# A minibinder at the helix and strand edge of an AsnC-family regulator

An aspartate projects from a helix of the target, a putative transcriptional regulator of the AsnC family from Pseudomonadota. It places a negative charge beside a nonpolar patch of methionine and leucine, close to an open strand edge.

Target sequence: MTDAIDQLLINALMEDSRRSLKALAQISGLSAPSVSERLRRLEERGVLRGYTVEVDPRSFGYQLQAIVRIRPLPGQLQEVERQIVAIPEFTECDKVTGEDCFIARLHVRSMEQLDTLLDRLNVLAETNTAIIKKTPVKRRLPPME

Starting minibinder, 83 residues: GGRRILDVPFLSGTNGRRRLSVDLSDKREAIAVLRLVIPYFERRREATRSSRDRSRRNRLLLRQTERSLRRLERALRELERQQ

In silico complex, binder last:
């Protein structure tokens, strides 16, 4: 369980993961050593799994995003999964219950690149592609309480 | 409101295993997507027409591409007329 101070620190880091121990101490009302100890415990417990940066793929020419539903042909589930993992332009992929479907997010520079990347999958799977028009909600943490 | 989904084969040698879905429910968004994908289908049609592959399968793929392109173009014209 996290307490109110832990949640405050987590929120502050989610807003800006570069916040210093000093800044976090000011926000929480704790000493810097106390903040450091709390963060260490959160990391040891696996609550804080890491620190990262957000990068806009459009800066590298990835102007198109798509959601691709991927339904492997009978007997091809594991091979299709391996191929999805091997294609770095897939930035997210979930295997969902029901129809043995993968739902993946794909970033490409052109429709032609999309075609090329999907060609190998379509040997072993049916795909349905929807172009992402906008992302009203970016990945975020669900409510802690 | 029912959803208005235009679902077309999105063919590149995949024998009908690849589909593209365009949601037509929001006019502005649908026009943007159609203007993106129609030129791609035009290039695919031309690539298929100029292919050295003269098989029956390739001719069927060309017809499917042309049918998909006509459906996309019709949808675009209808949405633009509503302005």
């Amino acid at each position: 369980m996290t307490d109110a101070i832990d949640q405050l620190l987590i929120n502050a880091l989610m807003e800006d993961s570069r916040r210093s121990l000093k800044a976090l101490a000011q926000i929480s009302g704790l000493s810097a050593p106390s903040v450091s100890e709390r963060l260490r415990r959160l990391e040891e417990r696996g609550v804080l799994r890491g620190y990262t940066v957000e990068v806009d793929p459009r800066s590298f020419g990835y102007q198109l995003q798509a959601i691709v539903r991927i339904r492997p042909l009978p007997g091809q589930l594991q091979e299709v999964e391996r191929q999805i993992v091997a294609i770095p332009e897939f930035t997210e992929c979930d295997k969902v219950t029901g129809e043995d479907c993968f739902i993946a997010r794909l970033h490409v520079r052109s429709m032609e690149q999309l075609d090329t990347l999907l060609d190998r999958l379509n040997v072993l799977a049916e795909t349905n592609t929807a172009i992402i028009k906008k992302t009203p909600v970016k990945r975020r943490l669900p409510p802690m309480e | 409101g029912g959803r208005r989904i235009l679902d077309v084969p999105f063919l590149s040698g995949t024998n009908g295993r690849r589909r593209l879905s365009v949601d037509l429910s929001d006019k502005r968004e649908a026009i943007a997507v159609l203007r993106l994908v129609i030129p791609y289908f035009e290039r695919r049609r031309e690539a298929t027409r100029s292919s050295r592959d003269r098989s029956r399968r390739n001719r069927l793929l060309l017809r499917q591409t042309e049918r998909s392109l006509r459906r996309l173009e019709r949808a675009l014209r209808e949405l633009e007329r509503q302005q």

The aspartate is target D115. The starting binder lays its first helix against target M111, E112 and D115, and pairs its second strand with the backbone of target T127 and T129. All structures and binding outcomes here are computed rather than measured. Each variant is made from, and compared with, the best design so far, called the template.

## T14N

Once T14N is in the sequence, predicted affinity is essentially unchanged. Binder T14, in a loop, rests against target N122, whereas asparagine finds no lasting partner. That contact appears dispensable, and the starting design remains the template.

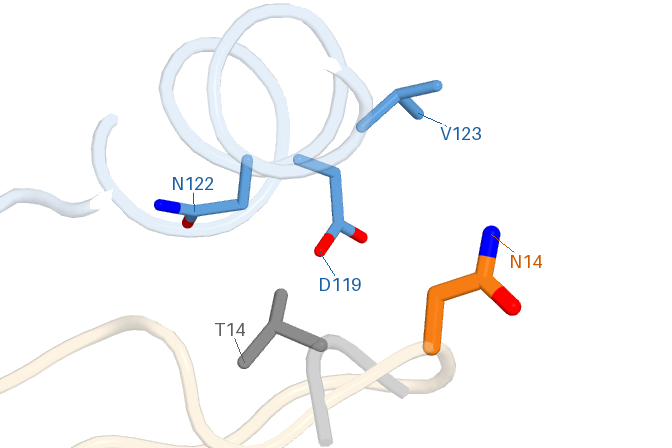
T14N near target D119, N122 and V123, with the old side chain gray, the new one orange and target residues blue. Dashes in these pictures mark polar contacts in a single prediction; the text counts only contacts that most of the models share.

## F10R+S21R+V33F

Following F10R+S21R+V33F, the target is predicted to be bound far worse than by the template. Originally, binder F10 reaches from the loop to target M111 and L114, binder S21 hydrogen-bonds to target N128 and T129, and the helical V33 meets target I131 and K133.

The variant cannot be placed reliably, so its contacts are unknown. A charge on the nonpolar patch or crowding beneath the helix could be responsible, but no swap is isolated. None is kept.

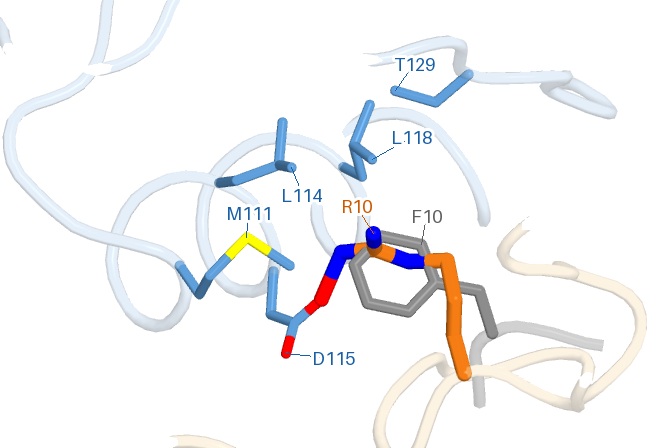
F10R with target M111, L114, D115, L118 and T129.

## R18M

Owing to R18M, the modelled complex strengthens. Binder R18, on the pairing strand, forms salt bridges with target D115 and D119 and a hydrogen bond with N122. Methionine gives these up and lies against target L118, D119 and N122. The loop also adjusts: binder S12 meets target D119 and binder N15 bonds to target N122, while binder R17 loses some contacts.

An uncharged side chain may sit more comfortably beside target L118, since salt bridges do not always repay the cost of stripping water from a charge. R18M enters the template.

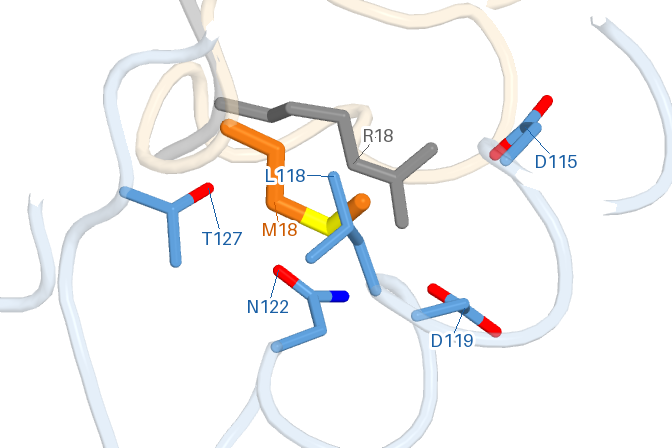
R18M among target D115, L118, D119, N122 and T127.

## S21A+D23A+V37E

The computed binding call for S21A+D23A+V37E is a large loss. The swaps remove the binder hydroxyl that bonds to target N128, delete a salt bridge to target K133, and put a carboxylate where valine meets target M111. No dependable arrangement of the complex emerges. Charge against methionine is a plausible cause, though the effects cannot be separated. The template stands.

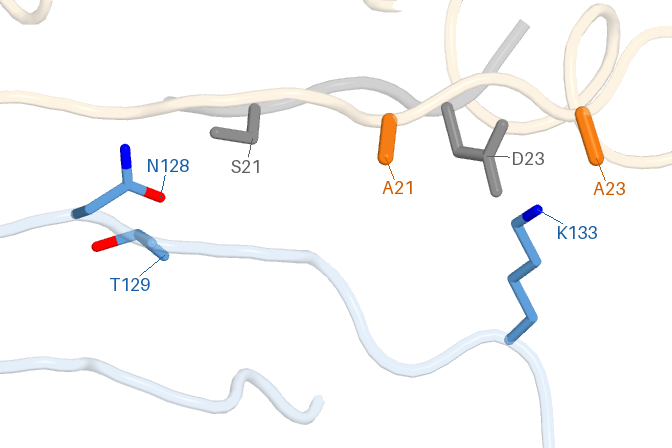
S21A and D23A near target N128, T129 and K133, with the variant laid onto the earlier design's pose.

## D7N+R19G+D23F

If you make D7N+R19G+D23F in this binder, predicted binding goes down. Binder position 7 only grazes target N128 either way, and G19 retains the backbone bonds to target T127 and T129. Binder F23 trades the salt bridge with target K133 for a backbone hydrogen bond to it and contact with A130.

Glycine may loosen the pairing strand, or the lost charge pair may matter. The swaps are set aside.

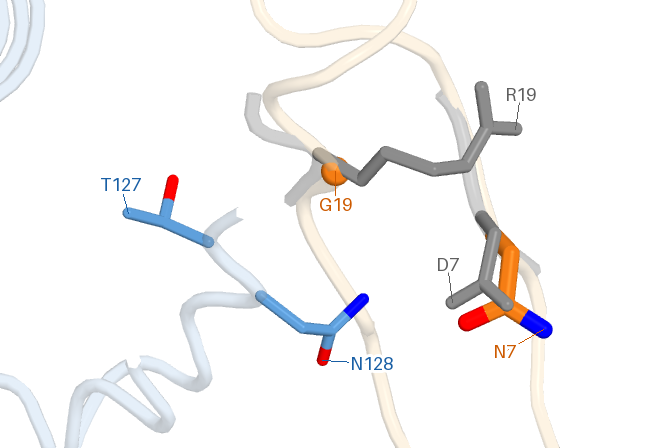
R19G and D7N beside target T127 and N128.

## R44K

With R44K in the sequence, affinity is expected to stay about the same. Arginine on the binder helix forms a salt bridge with target D115, which the shorter lysine only brushes. This bridge seems to add little, and the template keeps R44.

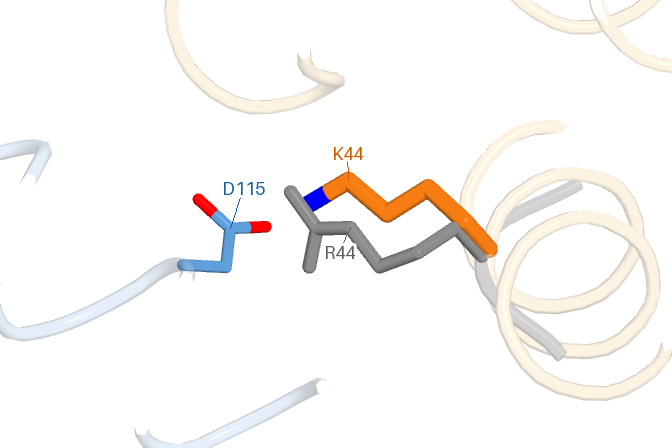
R44K beside target D115.

## D7E+F10L+L20H

Following D7E+F10L+L20H, the modelled hold on the target is far weaker than the template's. In the template, binder F10 covers target M111, L114 and L118, binder L20 lies against target T129 and I131, and binder D7 hardly reaches target N128.

The variant has no trustworthy placement. A smaller side chain at position 10 and a polar one at 20 may together undermine the nonpolar center of the interface, although D7E cannot be excluded. None carries forward.

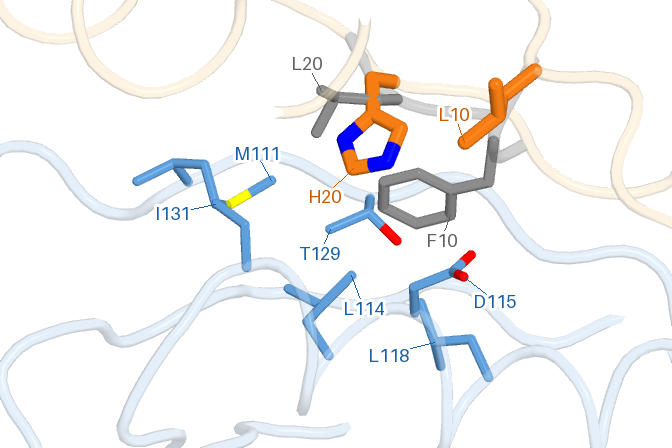
L20H and F10L with target M111, L114, L118, T129 and I131.

## M18N+S21A+E42R

The predicted binding call for M18N+S21A+E42R is no appreciable change. Binder N18 replaces methionine's packing with hydrogen bonds to target T127 and the L118 backbone. Binder A21 loses the bond to target N128 but stays paired with T129, and binder V33 gains contact with target K133. Binder position 42 has no steady partner in either form.

Unless the effects cancel, position 18 accepts a neutral polar residue and the S21 hydroxyl is optional. The template is retained.

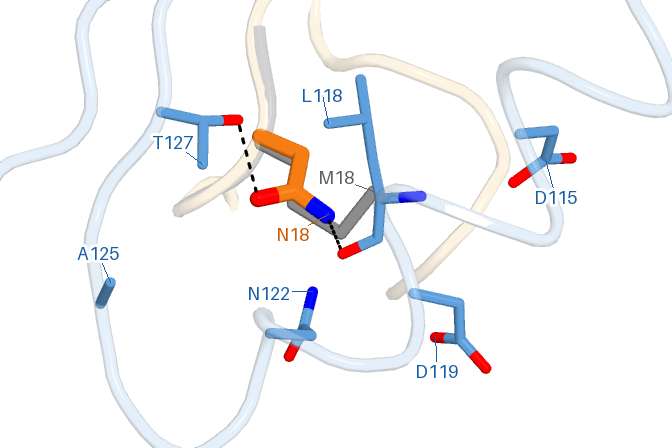
M18N among target L118, D119, N122, A125 and T127.

## Y40W

If you make Y40W, computed binding to the target drops. On the binder helix, both rings lie across target M111, E112 and D115, but only tyrosine hydrogen-bonds to D115. Its size and hydroxyl placement probably suit this mixed surface better than the bulkier indole does. Y40 stays.

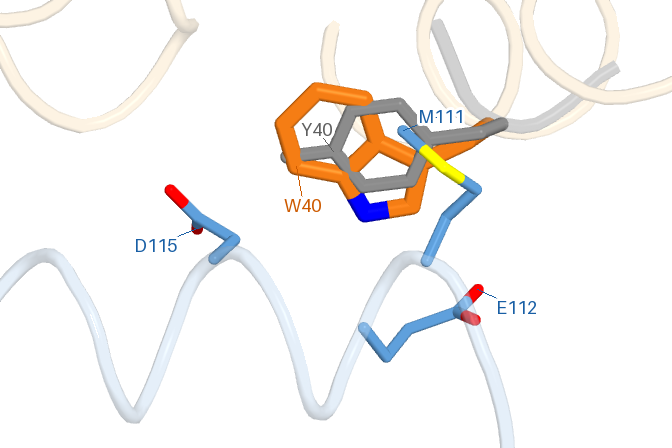
Y40W against target M111, E112 and D115.

## L11G

Once L11G is in the sequence, predicted affinity is much higher. This binder loop position only skims target D115 before and after, so its own contacts do not explain the gain. Elsewhere, binder D7 bonds to target N128, and binder M18 and V33 reach target D115 and K133 respectively, while binder S12 and N15 give up contacts.

Glycine allows backbone angles that leucine disfavors, which may let the loop relax and its neighbors settle. L11G joins R18M in the template.

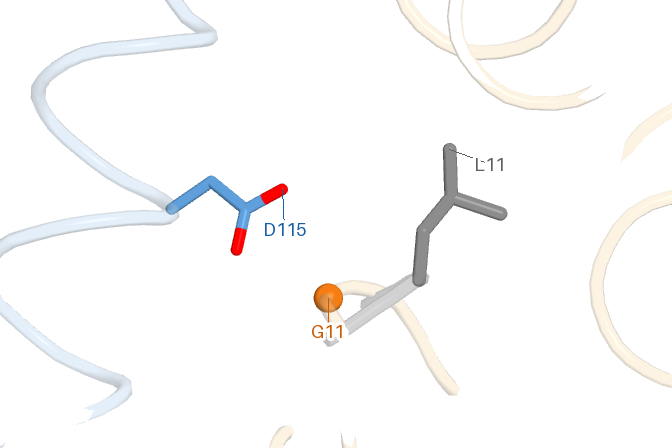
L11G near target D115.

## Y40H

Following Y40H, the target is expected to be bound worse than by the template. Histidine keeps tyrosine's contacts with target M111, E112 and D115, and hydrogen-bonds to both acids. Binder F10, S12 and L36 gain contacts, while binder M18 leaves target D115.

The contacts alone do not account for the loss. Taken with Y40W, it suggests that the fit of the phenol ring matters beyond simply having a bond to target D115. Tyrosine is kept.

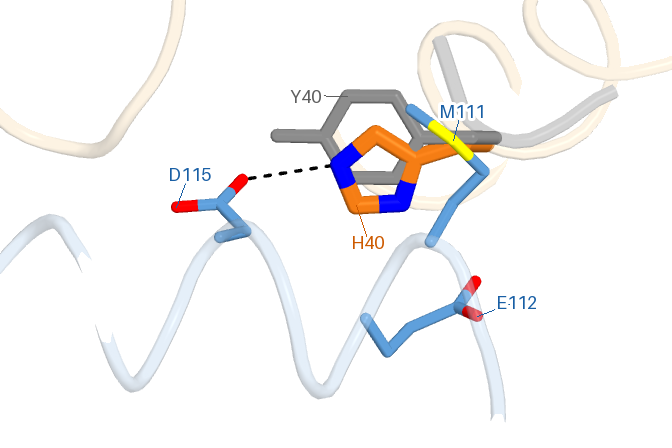
Y40H against target M111, E112 and D115.

## L36F

With L36F, the modelled complex stays about as stable as before. Leucine on the binder helix touches target L64, and phenylalanine extends to M111 as well. There appears to be room for a larger nonpolar group but no reward for it, so L36 remains.

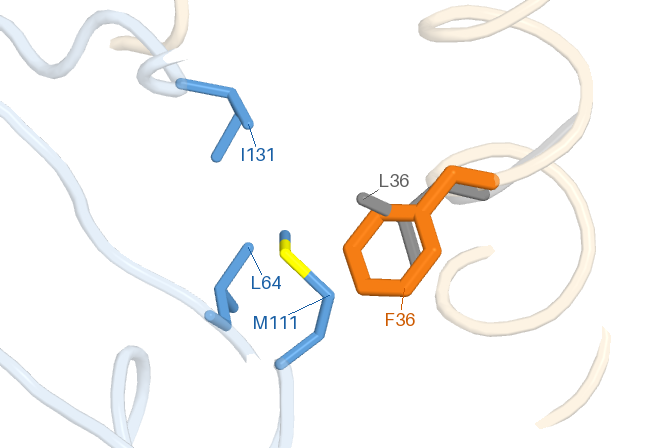
L36F near target L64, M111 and I131.

## D7T+K27P+R44K

The computed binding call for D7T+K27P+R44K is a gain. Binder T7, on the first strand, loses aspartate's hydrogen bond to target N128, and binder S12 loses one to target D119. Binder K44 preserves the salt bridge to target D115, while position 27 makes no steady contact as lysine or proline.

No new contact explains the result. Threonine favors strands and proline can suit the start of a helix, so the benefit may lie in the binder's own fold. No single swap can be credited, and all three enter the template.

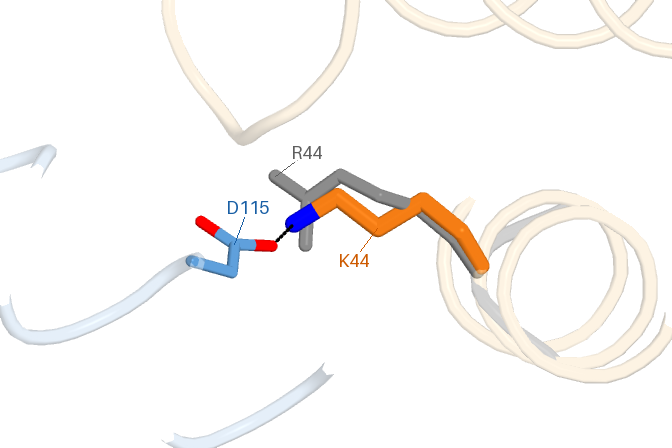
The R44K swap of this variant beside target D115.

## E29L

If you make E29L, predicted binding stays roughly put. Glutamate on the binder helix lies against target K133 and forms a salt bridge with it, whereas leucine scarcely reaches it. The pair is probably exposed enough for water to substitute. E29 is retained.

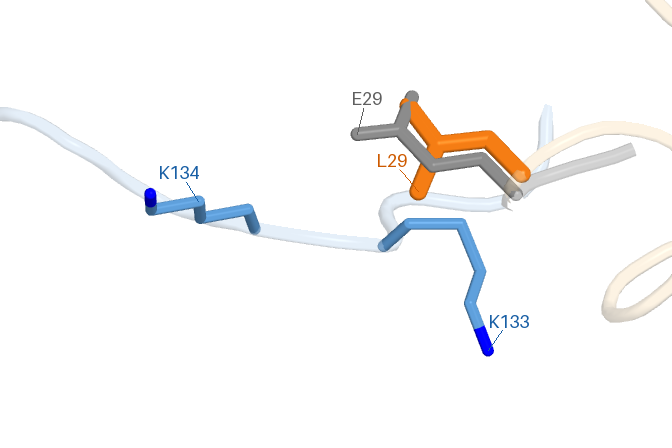
E29L near target K133 and K134.

## S12K+S21Q+V33N

Once S12K+S21Q+V33N is in the sequence, predicted affinity is lower. Binder K12 lies more closely against target D115 and D119 than serine does, and Q21 keeps its backbone pairing but loses the bond to target N128. Binder N33 leaves target I131 to hydrogen-bond with K133. Binder L36 shifts from target L64 to I131, and binder V37 loses target M111.

Disturbed nonpolar packing along the helix may outweigh the new polar links from binder R19 to target E126 and N128. The swaps are not adopted.

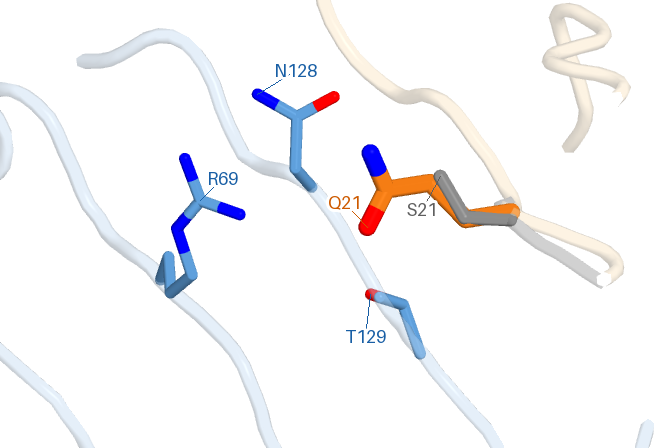
S21Q near target R69, N128 and T129.

## S21H

Following S21H, the target is predicted to be bound about as well as by the template. Histidine preserves serine's bonds to target N128 and T129 and also leans on N128. Binder R19 gains links to target E126 and N128, while binder V33 loses target I131. These changes may offset one another, and S21 stays.

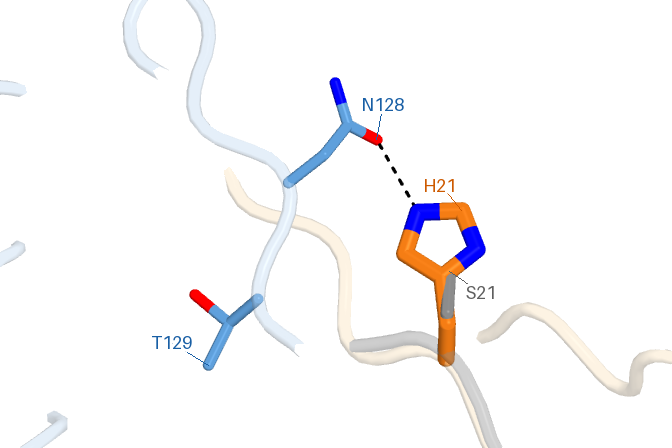
S21H beside target N128 and T129.

## The design with D7T+L11G+R18M+K27P+R44K

The best design of the series is the template that takes in D7T+K27P+R44K after R18M and L11G. It is predicted to bind far better than the start, and its interface is modelled with confidence.

Final sequence: GGRRILTVPFGSGTNGRMRLSVDLSDPREAIAVLRLVIPYFERKREATRSSRDRSRRNRLLLRQTERSLRRLERALRELERQQ

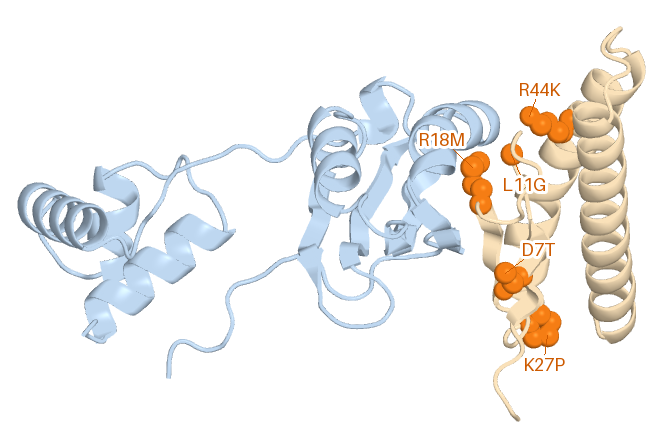
The whole final complex, with the target pale blue, the binder pale orange and side chains that differ from the start as orange spheres.

## What this target wants from a binder

The predictions favor a binder whose R17, R19 and S21 pair through their backbones with target T127 and T129, flanked by nonpolar side chains. In the final design, binder F10 meets target L114 and T129, binder L20 and V33 meet target I131, binder L36 meets target L64, and binder V37 meets target M111. Variants that put charged or polar groups at binder positions 10, 20, 33 or 37 all fare worse, as does the one with glycine at 19, though always alongside other swaps.

Around target D115, the models prefer tyrosine at binder position 40 over tryptophan or histidine, an uncharged residue such as methionine at 18 over arginine, and glycine at 11 over leucine. Binder R43 and K44 complement target E112 and D115, and binder T7, P27 and K44 are favored as a set. Binder positions 14, 21 and 29 appear more permissive. Overall, the predictions favor preserving the strand pairing, the nonpolar packing and the tyrosine over adding polar contacts at their expense.